# Side-chain choices in a minibinder against a Pseudomonas DUF1652 protein

A tyrosine on one of the target's helices marks this site, with a second tyrosine beside it, an aspartate one turn back and a leucine one turn ahead. The target is a DUF1652 domain-containing protein from Pseudomonas, and the binder has 65 residues. All structures and effects here are computed rather than measured, with a structure prediction model's interface score deciding each comparison.

Target sequence: MALPHLERPMAIRRHFEIRYRIHGQMKLFVQTDSQMTDSDAWYYACLHAGIGLMHDLTPPSEEIVVLKHHAERSGLTDVSWQEQT

Starting binder: MRKVRISRRFDDDELETIRNKLGLEVVDGVVYVYDDDEDRILAGFEGANLSQRFLYKYILFQLQQ

The two are predicted to dock like this:
Amino acid sequence: MALPHLERPMAIRRHFEIRYRIHGQMKLFVQTDSQMTDSDAWYYACLHAGIGLMHDLTPPSEEIVVLKHHAERSGLTDVSWQEQT
Amino acid sequence: MRKVRISRRFDDDELETIRNKLGLEVVDGVVYVYDDDEDRILAGFEGANLSQRFLYKYILFQLQQ
């Protein structure tokens, strides 16, 4: 049984608490992933808040400034994350 | 901490749902996601500029809901 894209398995599941503010309300959720960066957290917060990221599955860059600016236009602010242990 | 792989094969209905939720057309892409129950093979992505990182995170988010 050959699995061509599994030569480098992403085997570690880590749990990250993500906090954000949307229209003045604080929200919090836990997301499972193998890694987390500030850009990842802003992306997940957009998904959790229901902010559309349509028209571009490939952001012009992974730069947090661009993603943050898009989210802030929709009312999403104060994104932070912390790994749970 | 327990190591967990998420492995799941998507059927045609699930692939259509993923395509609609992403707001784009997925031609023949299948993302391989492991879990503890059973592994399934998902095809890779097509296209040079598709952000596999964010597409994979979208799928992880949806599977967690």
């Amino acid at each position: 049984m050959a699995l061509p894209h599994l030569e480098r398995p992403m085997a570690i599941r880590r749990h990250f608490e993500i906090r954000y503010r949307i229209h003045g309300q604080m929200k919090l959720f836990v997301q499972t992933d193998s890694q987390m960066t500030d850009s990842d957290a802003w992306y997940y917060a957009c998904l959790h808040a229901g902010i559309g990221l349509m028209h571009d599955l490939t952001p012009p860059s992974e730069e947090i400034v661009v993603l943050k600016h898009h989210a802030e236009r929709s009312g999403l602010t104060d994104v932070s994350w912390q790994e749970q242990t | 901490m327990r190591k967990v792989r998420i492995s799941r094969r998507f059927d045609d209905d699930e692939l259509e749902t993923i395509r609609n939720k992403l707001g784009l057309e997925v031609v023949d892409g299948v993302v391989y996601v492991y879990d503890d129950d059973e592994d399934r093979i998902l095809a890779g992505f097509e296209g040079a500029n598709l952000s596999q990182r964010f597409l994979y995170k979208y799928i992880l988010f949806q599977l967690q809901q």

Each design is made from, and compared with, the best one so far, called the reference. Replacements are always in the binder.

## Helix 3 against the tyrosine pair

F54V is far inferior to the starting design by the score. In binder helix 3, Phe54 rests against target Tyr43 and Pro59 and makes a backbone hydrogen bond to Tyr43. With valine, the model cannot place the binder reliably. A short, branched side chain probably lacks the reach, and it also suits a helix less well.

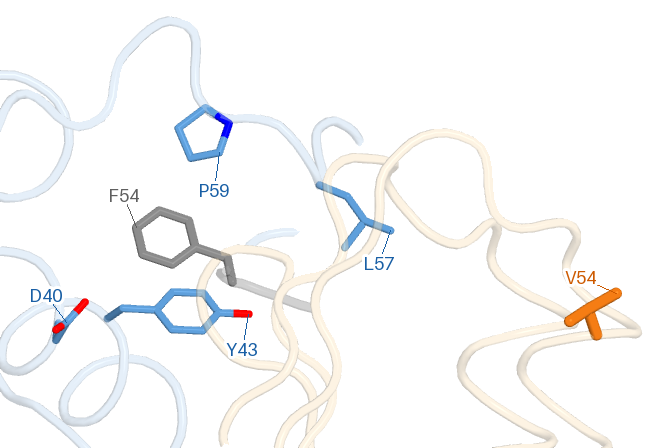
F54V laid onto the earlier pose, with the old side chain gray, the new one orange and target residues, including Tyr43 and Pro59, blue. In every panel, a dashed line is a polar contact in that particular model; the text counts only contacts that most of the models share.

For F61R, the predicted effect is strongly negative. Binder Phe61 lies against target Tyr44, Leu47 and His48, and the arginine variant has no dependable pose. Putting a charge on this largely nonpolar patch is a likely cost.

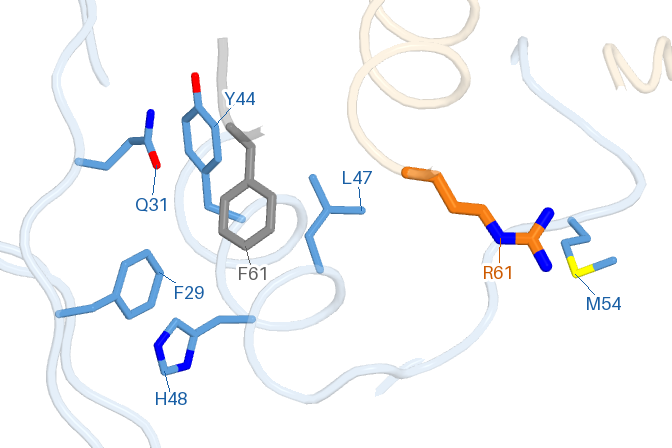
F61R on the earlier pose, near target Tyr44, Leu47 and His48.

F61M is also far inferior by the score, again without a trustworthy pose. Methionine keeps the position hydrophobic, which suggests that the patch favors the breadth and rigidity of a ring as well.

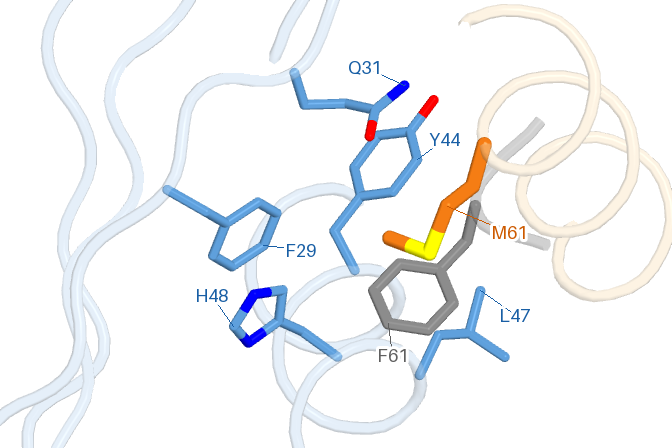
F61M beside target Tyr44, Leu47 and His48.

R53E has a large negative predicted effect. Binder Arg53 forms a salt bridge with target Asp40 and both touches and hydrogen-bonds to Gln35. Glutamate would presumably repel Asp40, and the model finds no convincing placement for this design.

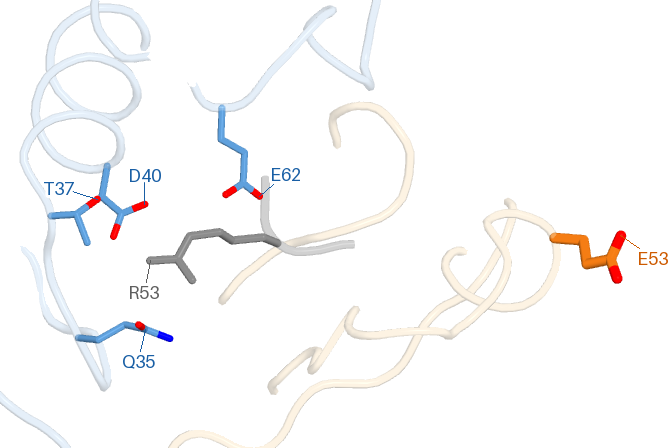
R53E on the earlier pose, near target Gln35 and Asp40.

## The binder loop near target Met10

D11S is superior by the score and becomes the reference. Binder Asp11 has no steady target contact, whereas Ser11 touches target Met10. The pose shifts, so that binder Glu14 pairs with target Arg13 while binder Arg53 leaves target Gln35. A small, neutral residue may let the loop approach more easily.

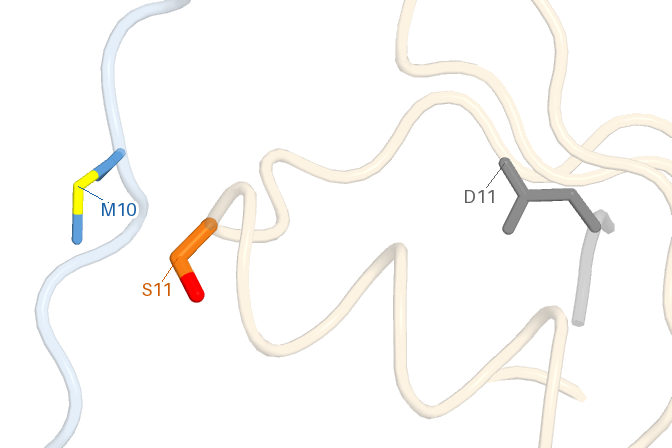
D11S near target Met10, with the old binder laid onto the new pose.

## Helix 3 and its polar neighbors

The predicted effect of L60E is negative. Binder Leu60 sits against target Asp33, while glutamate forms a salt bridge with target Arg13. The shifted pose restores binder Arg53's contacts with target Gln35, but loses the Met10 contact and brings binder Arg8 close to the like charge of target Arg13. These costs may outweigh the new bridge.

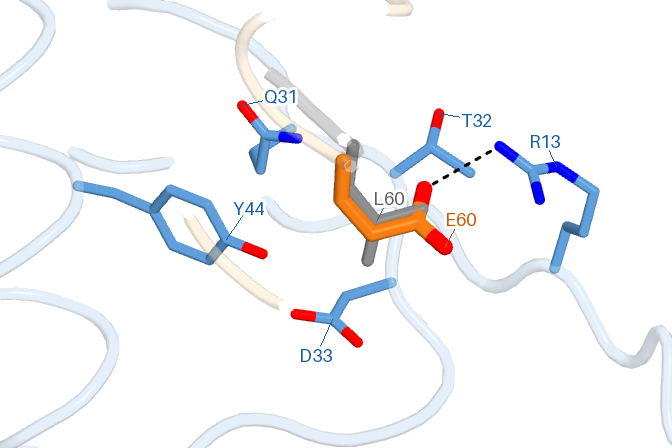
L60E with target Arg13 and Asp33.

R53K leaves the score about level and is not kept. In the reference, binder Arg53 hydrogen-bonds to target Thr37 and pairs with Asp40. Lysine pairs with target Glu63 instead, in a shifted pose lacking the Met10 contact. Either cation can apparently find an acidic partner here.

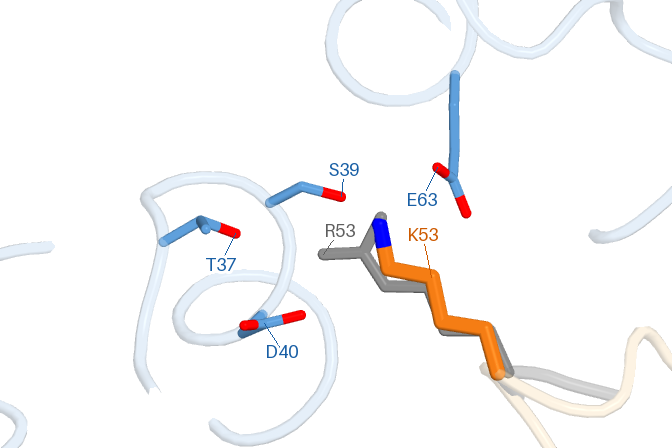
R53K with target Thr37, Asp40 and Glu63.

Together, Q52E and F54R are far superior by the score, and both enter the reference. Binder position 52 has no steady target contact before or after. Arg54 retains phenylalanine's packing and backbone hydrogen bond with target Tyr43, and adds a hydrogen bond to target Ser39 plus packing and a salt bridge with Glu63. Its long stem plausibly stands in for the ring while its tip reaches polar partners, though neither replacement is tested alone.

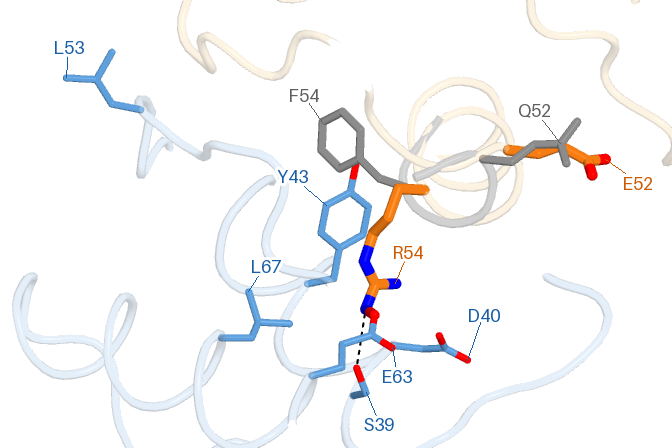
F54R and Q52E, with target Ser39, Tyr43 and Glu63.

Q64V has a strongly negative predicted effect. Binder Gln64 lies along a target strand, hydrogen-bonding to the backbones of Val30 and Thr32 and the side chains of Gln31 and Thr32. Valine's side chain cannot make such bonds, which may be why no reliable pose emerges.

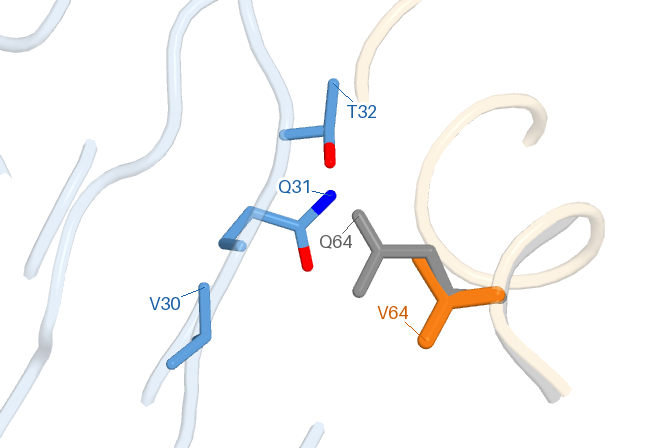
Q64V on the earlier pose, beside target Val30, Gln31 and Thr32.

With L60F, the design is far inferior by the score. Phenylalanine keeps leucine's contact with target Asp33 and also reaches Arg13. Elsewhere, binder Arg8 loses its hydrogen bond to target Ser34, Ser11 leaves target Met10, and Arg54 no longer packs against target Glu63. The larger ring may disturb the surrounding fit.

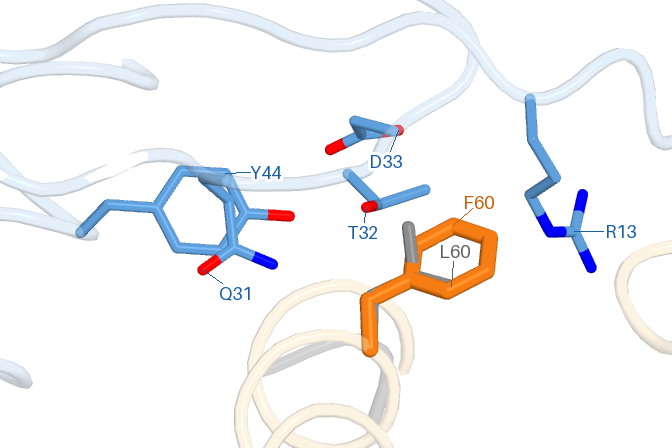
L60F beside target Arg13 and Asp33.

## The binder loop near target Ala11

R9D makes essentially no difference to the score, so the reference stands. Binder Arg9 sits near the like charge of target Arg8. Aspartate removes that pairing, keeps the contacts with target Met10 and Arg13, and hydrogen-bonds to the backbone of target Ala11. Losses elsewhere may cancel the benefit, as binder Arg8, Ser11 and Tyr58 give up contacts with target Ser34, Met10 and Leu47, respectively.

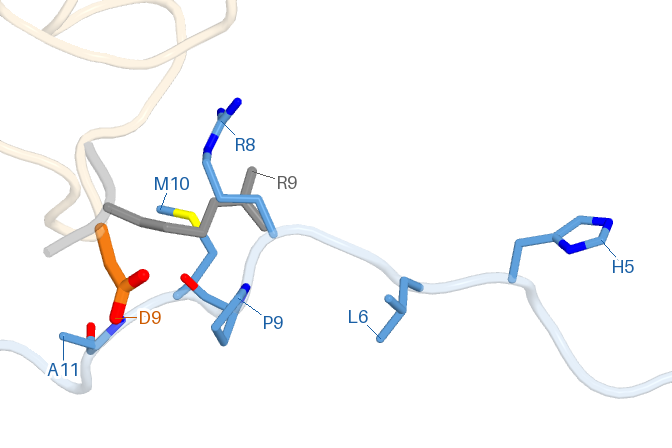
R9D with target Arg8, Met10 and Ala11.

## Around target Asp40 and Tyr44

For K57H, the predicted effect is large and negative. Binder Lys57 forms salt bridges with target Asp33 and Asp40 while lying against Tyr43 and Tyr44. Histidine touches Asp33 and Tyr44 but makes neither bridge, and the pose shifts, trading contacts elsewhere. It is probably too short and too weakly charged to substitute.

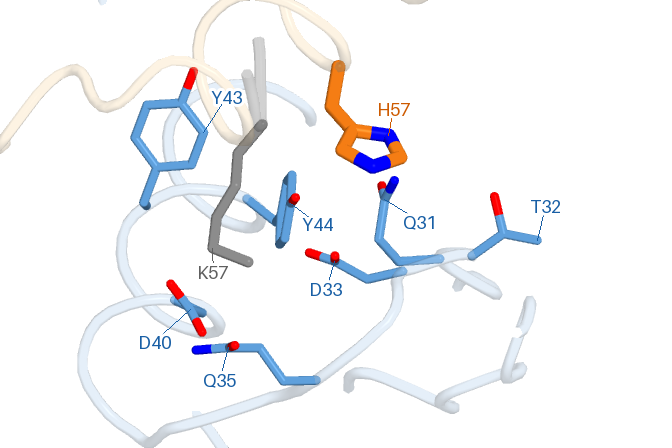
K57H among target Asp33, Asp40, Tyr43 and Tyr44.

F61R, now made in the current reference, is inferior by the score. Arginine keeps phenylalanine's contacts with target Tyr44 and Leu47 and hydrogen-bonds to Gln31, but loses His48. The penalty is milder than before, perhaps because the rest of the interface now holds the binder in place.

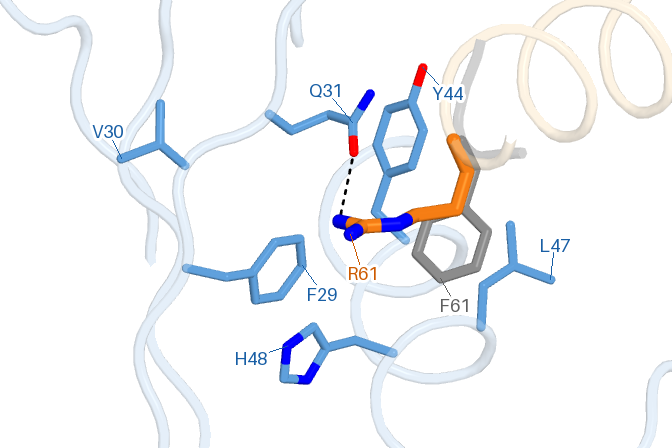
F61R with target Gln31, Tyr44, Leu47 and His48.

R53H has a strongly negative predicted effect. Arginine's salt bridge with target Asp40 becomes a hydrogen bond, and binder Arg8 and Arg9 lose contacts with target Ser34 and Met10. Since lysine is tolerated and glutamate is not, position 53 seems to need a positive charge, which histidine mostly lacks at neutral pH.

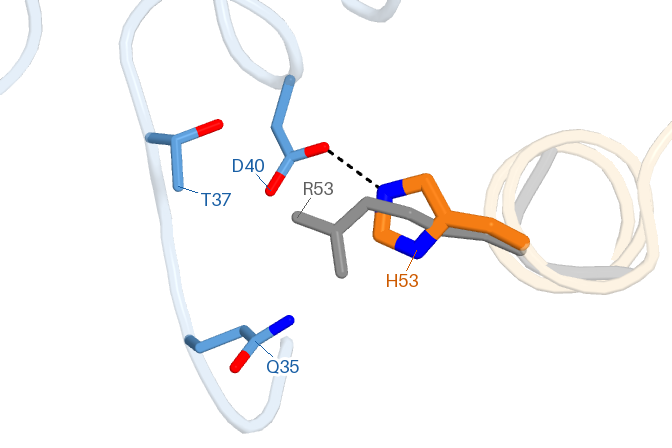
R53H near target Gln35, Thr37 and Asp40.

## Helix 2 alongside helix 3

F45L is superior by the score and is carried forward. In binder helix 2, Phe45 touches target Leu47, Gly52 and Met54, whereas Leu45 makes a backbone hydrogen bond to target Gln35 in a shifted pose. Binder Glu38 and Asp39 now form salt bridges with target Arg13, and binder Leu42 rests against it, while Arg8, Arg9 and Ser11 of the binder lose contacts. The gain probably reflects this repositioning more than leucine's own packing.

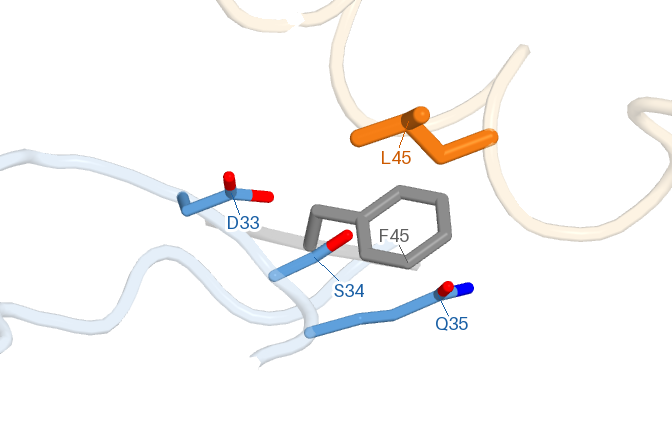
F45L near target Asp33, Ser34 and Gln35, with the old binder laid onto the new pose.

Combining L45W with L60H gives a large negative predicted effect. Binder Trp45 lies against target Cys46, Leu47 and Gly50 through Leu53. His60 hydrogen-bonds to target Thr32, which Leu60 only grazes. The pose shifts and helix 2 loses its contacts with target Arg13, a plausible cause that cannot be assigned to either replacement alone.

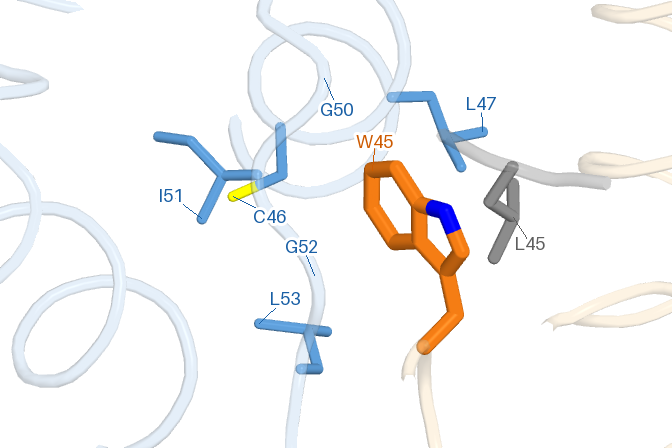
L45W near target Cys46, Leu47 and Ile51, with the old binder laid onto the new pose.

K57G is far inferior by the score. Glycine gives up lysine's salt bridges, its tyrosine packing and its hydrogen bond to the backbone of target Gln35, and the binder adopts a different pose. Losing this central side chain is the likely cause, and glycine may also loosen the helix.

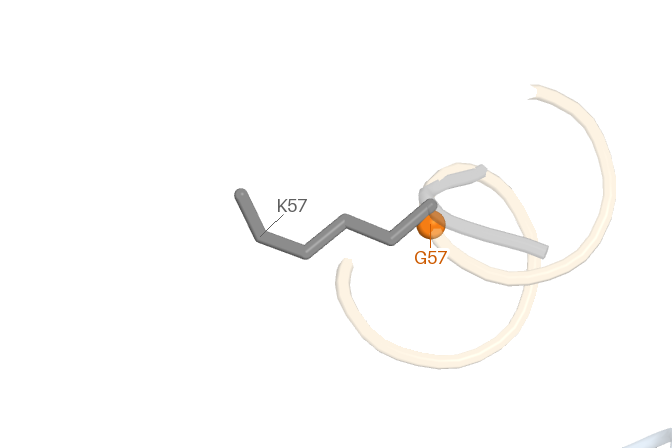
K57G, with the old binder laid onto the new pose.

The predicted effect of D35E with E46D is neutral, and neither is kept. Binder position 35 has no steady target contact with either residue. Glu46 only brushes target Pro9, Met10, Ala11 and Gln35, and Asp46 brushes Gln35 alone. Binder Gln64 gains a hydrogen bond to target Thr32, but these peripheral, charge-preserving replacements seem to matter little.

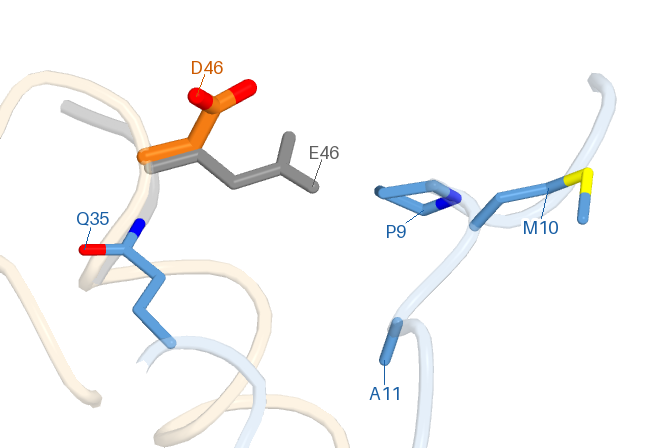
E46D near target Pro9, Met10, Ala11 and Gln35.

## The interface as a whole

The best design carries D11S, F45L, Q52E and F54R. It is far superior to the start by the score, and its interface is predicted with confidence.

Final binder: MRKVRISRRFSDDELETIRNKLGLEVVDGVVYVYDDDEDRILAGLEGANLSERRLYKYILFQLQQ

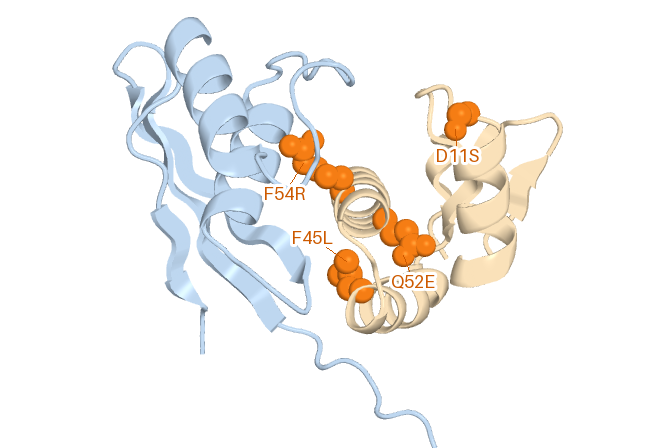
The final complex, with the target pale blue, the binder pale orange and side chains that differ from the start as orange spheres.

The predictions favor a binder whose helix 3 presents long, positive side chains to the target's acids. Lys57 spans target Asp33 and Asp40, position 53 takes arginine or lysine, and Arg54, tested only alongside Glu52, covers target Tyr43 while reaching Glu63. Farther along, they favor phenylalanine at 61 against target Tyr44, Leu47 and His48, and glutamine at 64 to hydrogen-bond with the target strand. Serine at 11 helps, as does leucine at 45, whose modelled pose brings the acids of helix 2 to target Arg13.

The predictions disfavor removing the positive charge at binder position 53 or 57, placing valine at 54 or 64, trading the ring at 61 for methionine or arginine, and replacing Leu60 with glutamate or phenylalanine. A side chain that gains contacts of its own can still lower the score, so each replacement is best judged across the whole modelled interface.